The target is UPF0102 protein B6I35_08590 from Chloroflexota.

Target sequence: MSKSRKGLGRLGEELAARKLEAMGYHIHERNWRCPLGEVDIVAKDGDVLAFVEVKTRRGRQFGTPEEAITPAKQTKLIDLAATYVQENDWPGDWRIDVAAVELTSGGKLLRLNIIKNAVGEC

Starting nanobody, numbered sequentially along the chain: EVQLVESGGGLVQPGRSLTLSCAASGFPVSENLMGWYRQAPGKQRELVAAIIEGYTEYADSVKGRFTISRDNAKNSIYLQMNSLRPEDTALYYCAALVITPNPDYDYWGQGTQVTVSS

Every structure and outcome described here is a computed prediction, and none is a measurement.

The first mutation, I99E, seems to hurt predicted binding badly. In the parent, the best design so far, I99 of CDR3 lies against target R18 and K19. Glutamate might look like a match for these basic residues, but the variant has no reliable binding pose. Their long aliphatic stems probably suit a nonpolar neighbor better.

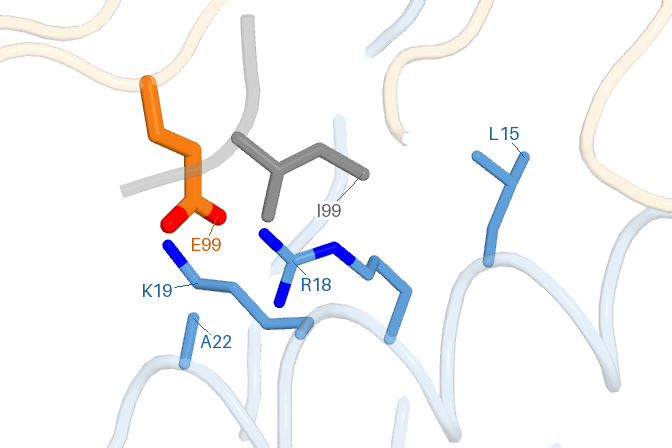
I99E laid onto the parent's pose, with the old side chain gray, the new one orange and target L15, R18, K19 and A22 blue. These views use one predicted model apiece and draw its polar contacts as dashes; the description keeps to bonds found in a majority of the models.

For Y55F + D104A, the predicted verdict is a large loss. In the parent, Y55 of CDR2 rests on target R10 and E14, and D104 of CDR3 forms a salt bridge with target K19. The variant cannot be placed with confidence. Losing the bridge is a plausible cause, although the two mutations are not separated.

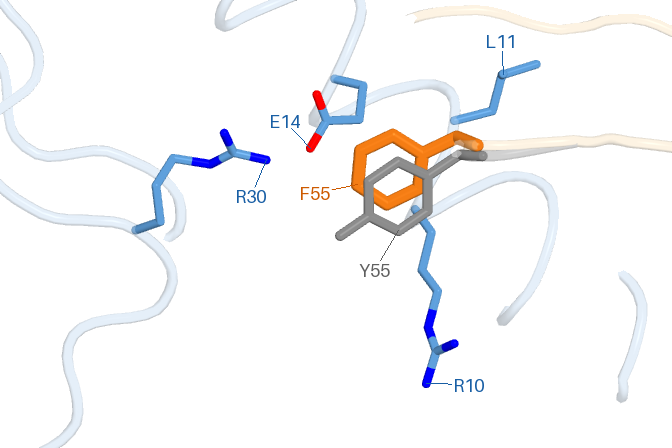
Y55F laid onto the parent's pose, beside target R10, L11 and E14.

Predicted affinity after P101W + N102E stands far below that of the parent. In CDR3, P101 touches target M23 and makes a backbone hydrogen bond to target K19, which N102 only grazes. No dependable complex emerges to show whether the added bulk or the added charge is responsible.

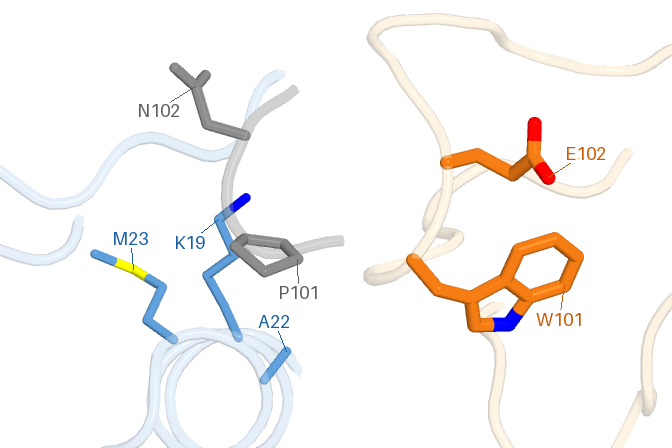
P101W + N102E laid onto the parent's pose, near target K19, A22 and M23.

For the binder carrying D104Y, modelled association is strongly disfavored relative to the parent. Tyrosine cannot replace the salt bridge to target K19, and the pose becomes uncertain. Both substitutions of D104 accompany large losses, which suggests that its negative charge matters.

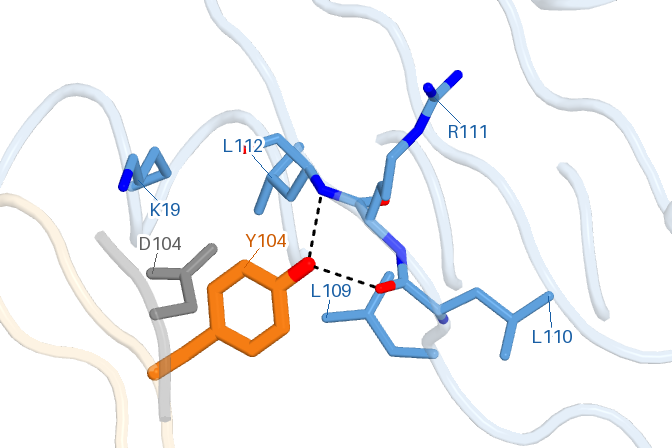
D104Y with target K19, L110 and L112.

The Y55M + I99A change seems to hurt predicted binding severely. It removes the ring that lies on target R10 and E14 and most of the side chain that meets target R18 and K19. Lost packing is a reasonable explanation, but no trustworthy pose remains and neither mutation can be singled out.

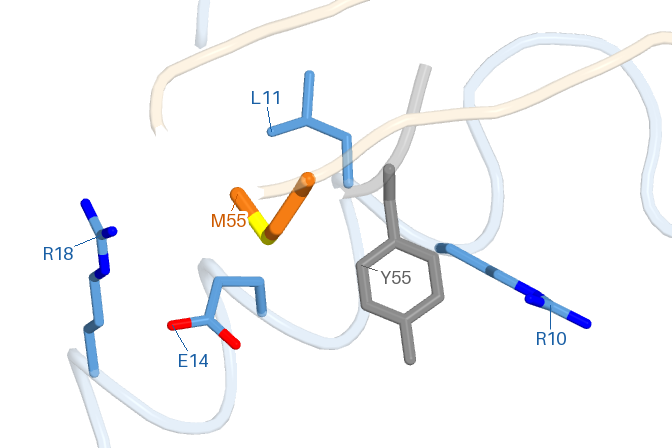
Y55M with target R10, L11, E14 and R18.

The computed verdict on E53R is a gain. E53 in CDR2 only brushes target E14, an acid like itself. Arginine lies along target E14 and R18 and forms salt bridges with target E14 and E21, while binder E57 gains contact with target L8. Pairing with these acids apparently outweighs the nearby positive charge of R18. This variant becomes the parent.

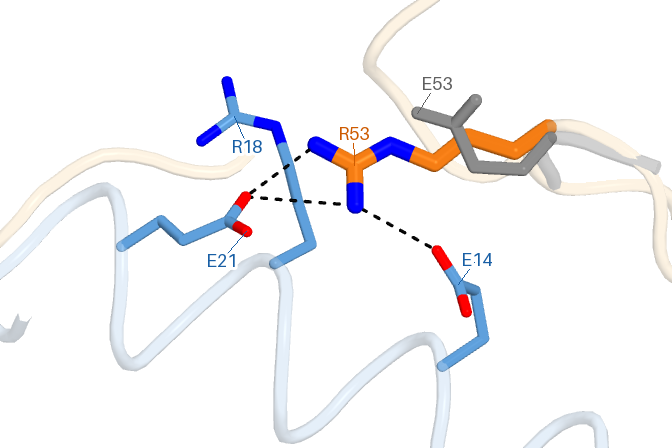
E53R with target E14, R18 and E21.

Expected affinity after R53W + P101A falls far below that of the new parent. Tryptophan cannot keep the salt bridges to target E14 and E21, and no convincing pose is found. Since P101 only skims target K19, A22 and M23 in this parent, losing arginine is the likelier cause, though it is not isolated.

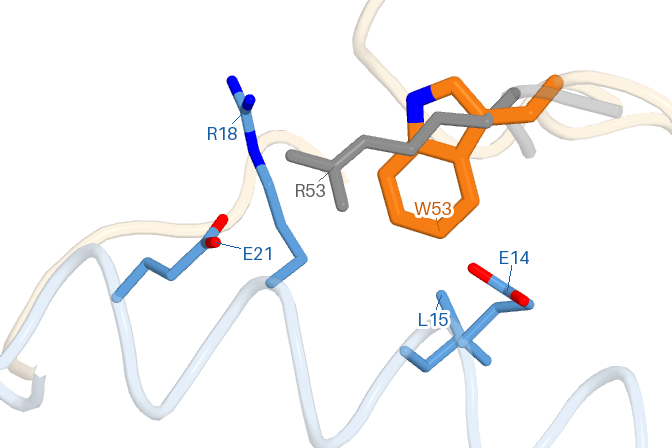
R53W with target E14, L15, R18 and E21.

With I99Y, predicted association is disfavored relative to the parent. Tyrosine meets target R18 and K19 just as isoleucine does, and binder D104 even adds packing against that lysine. The contacts do not explain the loss, but a large ring may fit this site less comfortably.

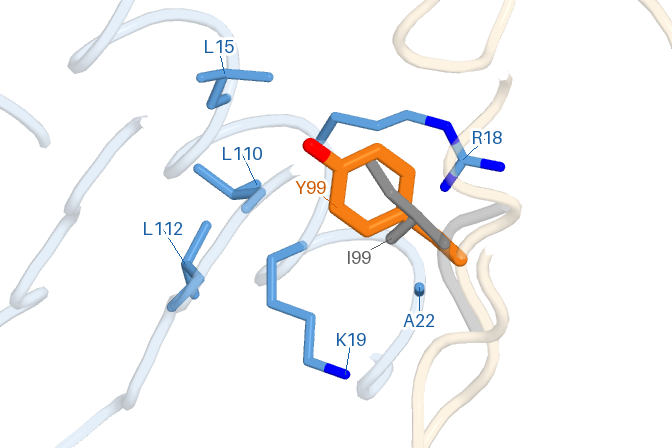
I99Y with target L15, R18, K19 and A22.

The T100I + D106G change appears to do great harm to predicted binding. In the parent's CDR3, the T100 backbone hydrogen-bonds to target K19, while D106 lies against target K108 and L109 and hydrogen-bonds to the latter's backbone. The variant has no credible pose. Glycine removes a bonding side chain and may loosen the loop, although T100I could also contribute.

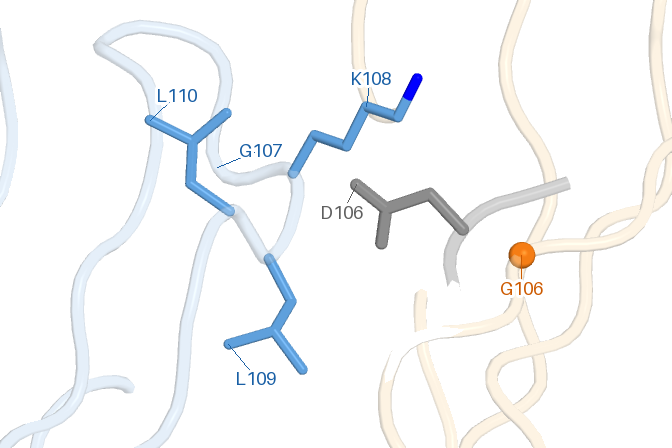
D106G with target G107, K108, L109 and L110.

For E31Y + L33Q, both in CDR1, the modelled verdict is a heavy loss. E31 holds target R18 through a salt bridge and a backbone hydrogen bond, and L33 sits against target L15, L109 and L110. The mutations remove a charge and bring a polar amide to a hydrophobic patch. Either could explain why the variant lacks a well-defined pose.

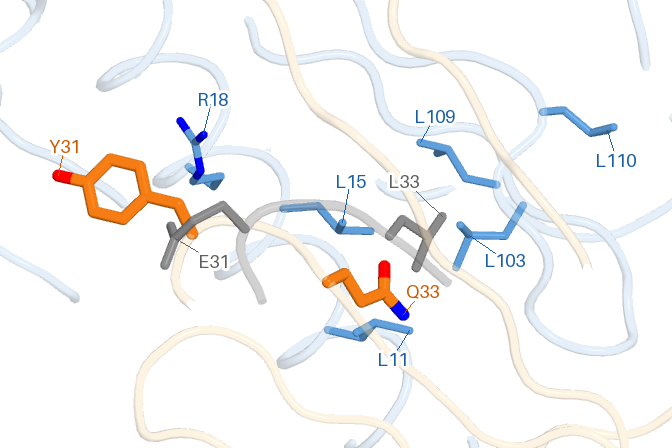
E31Y + L33Q with target L15, R18, L109 and L110.

Predicted affinity after D106E stands above that of the parent. Glutamate keeps both the packing against target L109 and the hydrogen bond to its backbone. It gives up contact with target K108, and binder W108 loses a hydrogen bond to the backbone of target G107, so the contacts offer no clear reason for the gain. D106E is carried forward with E53R.

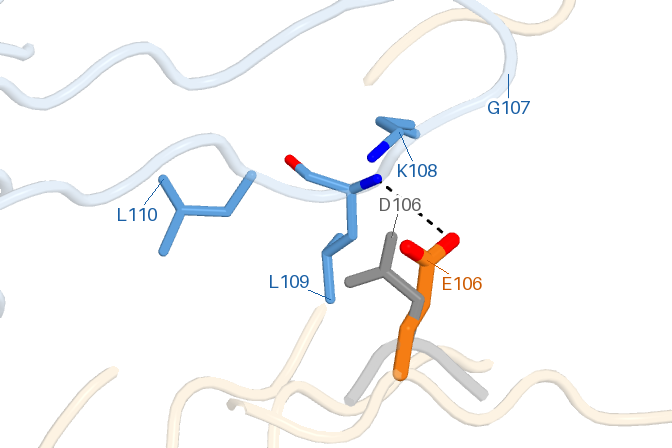
D106E with target G107, K108, L109 and L110.

For the binder carrying I99V, computed association is about on par with the parent. Valine preserves the packing against target R18 and K19, suggesting that a slightly smaller branched side chain is enough. Binder Y55 and Y58 gain contacts with target L11 and R58, respectively, without evident benefit. The parent keeps I99.

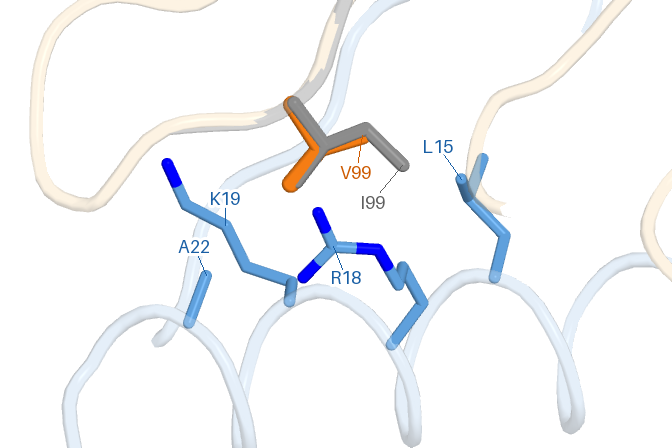
I99V with target L15, R18, K19 and A22.

The Y55D change seems to do little to predicted binding. Aspartate still touches target R10 and E14, forming a salt bridge with the first while placing like charge near the second. Attraction and repulsion may roughly cancel, and the mutation is not kept.

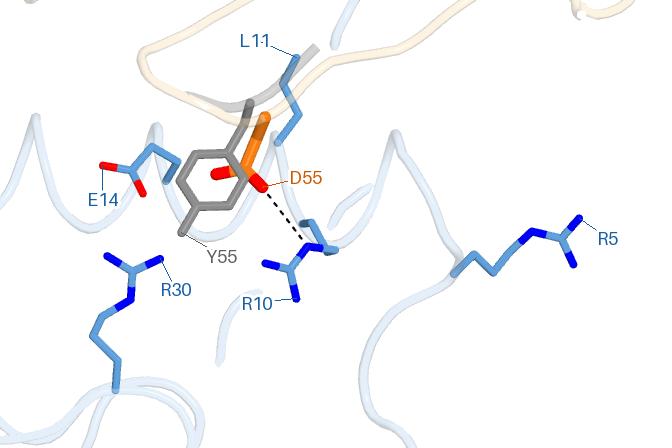
Y55D with target R10, L11 and E14.

The predicted verdict on N32W is a loss. N32 in CDR1 scarcely reaches target R18, and tryptophan finds no lasting partner. The pose shifts, bringing framework residues Y37, Q44 and L47 to target K108, S105 and G106, respectively. Meanwhile binder L33 leaves target L109 and L110, and Y37 also leaves L109. The new contacts apparently fail to compensate for this hydrophobic packing.

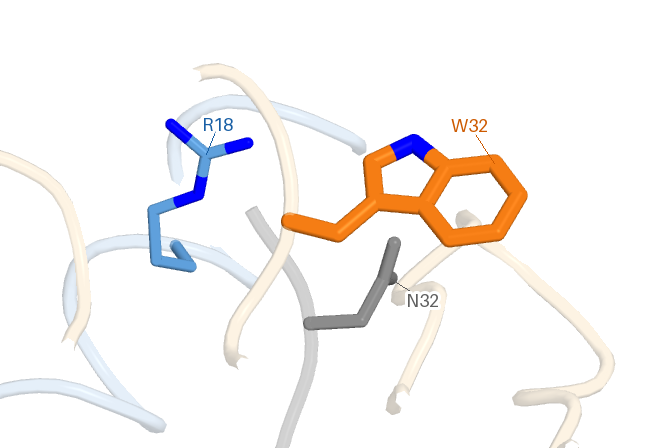
N32W with target R18.

Modelled affinity after E31W + R53E lies below that of the parent. W31 retains the backbone hydrogen bond to target R18 and adds packing against it. Restoring E53 exchanges the salt bridges to target E14 and E21 for pairing with R18, and puts like charge beside E14. This reversal probably contributes, given the earlier gain from E53R alone.

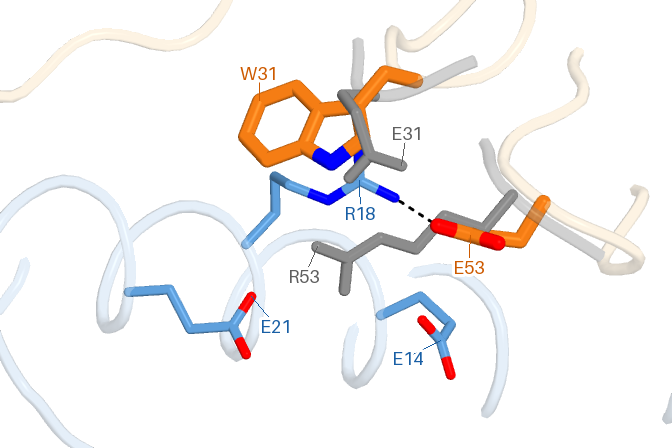
E31W + R53E with target E14, R18 and E21.

For the binder carrying Y55V + P101A, predicted association is favored over the parent. Valine keeps contact with target R10 and E14 and adds the nonpolar target L11. Alanine loses target A22 but still touches target M23 and hydrogen-bonds through its backbone to target K19. The backbone of binder I99 also gains a hydrogen bond to target R18. Better packing, a less constrained CDR3 or both may be responsible, and both mutations join the parent.

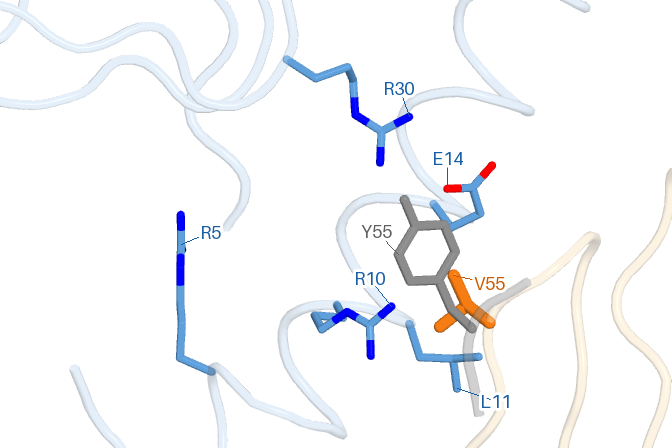
Y55V with target R10, L11 and E14.

The N102G change seems to leave predicted binding much as it is. Where asparagine hardly meets target K19, glycine makes a backbone hydrogen bond to it. However, binder A101 loses its hold on target K19 and M23, and I99 loses its backbone bond to target R18. The loop appears to trade comparable contacts, and N102 stays.

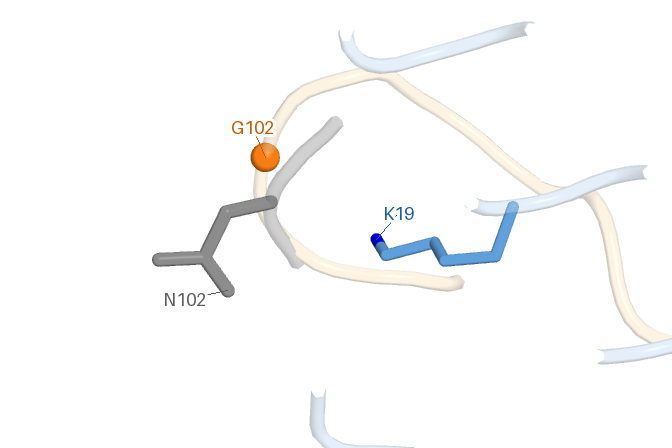
N102G with target K19.

For L97K + T100R in CDR3, the computed verdict is a loss. K97 retains packing against target L109 and L110 and adds a hydrogen bond to the latter's backbone, while R100 keeps the backbone bond to target K19. These contacts do not account for the decline. Possible costs are burying a charge among leucines and placing another positive charge near K19.

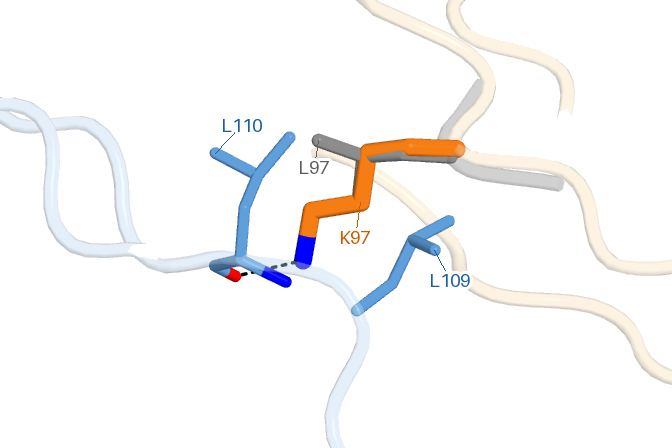
L97K with target L109 and L110.

Predicted affinity after L33Y + A95M is roughly level with that of the parent. Y33 keeps target L15 but exchanges target L109 and L110 for L11, and M95 in CDR3 loses alanine's contact with target L109. Elsewhere, binder Y37, V55 and L97 each lose some packing, while binder L47 and I99 gain some and E106 forms a salt bridge with target K108. The changes seem to balance, and neither mutation is kept.

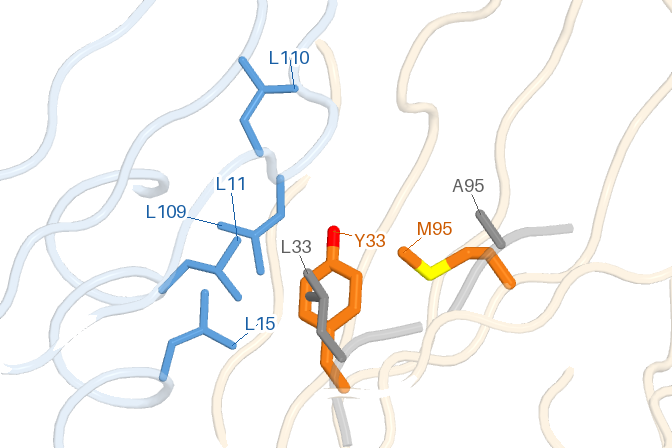
L33Y + A95M with target L11, L15, L109 and L110.

The best design overall carries E53R + Y55V + P101A + D106E. It is predicted to bind far better than the starting nanobody, and its interface is modelled with moderate confidence.

Final sequence: EVQLVESGGGLVQPGRSLTLSCAASGFPVSENLMGWYRQAPGKQRELVAAIIRGVTEYADSVKGRFTISRDNAKNSIYLQMNSLRPEDTALYYCAALVITANPDYEYWGQGTQVTVSS

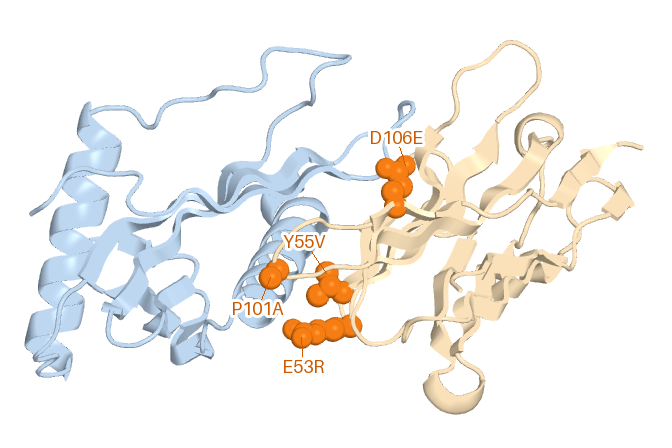
The whole final complex, with the target pale blue, the binder pale orange and the side chains that differ from the start shown as orange spheres.

The predictions favor a binder that covers the target's leucines with nonpolar side chains. Binder L33 and I52 meet target L15, while L33, A95, L97 and the framework aromatics Y37 and W108 gather around target L109. At binder position 99, isoleucine or valine suits target R18 and K19 better than tyrosine or glutamate. Positions 55 and 101 allow some variation, with valine and alanine favored as a pair.

Around this packing, the predictions favor well-matched polar groups: arginine at binder position 53 for target E14 and E21, aspartate at 104 for target K19, and glutamate at 106 for the backbone of target L109. Binder E31 pairs with target R18, and the CDR3 backbone from 99 to 101 hydrogen-bonds to target R18 and K19.

The clearest things to avoid in the binder are an acid at 53 or 99, tyrosine at 99 or 104, and tryptophan at 32. Less certainly, because the evidence comes from paired mutations, the predictions also disfavor glycine at 106 and strongly polar or charged side chains at 33 and 97, where the binder meets the target's leucines.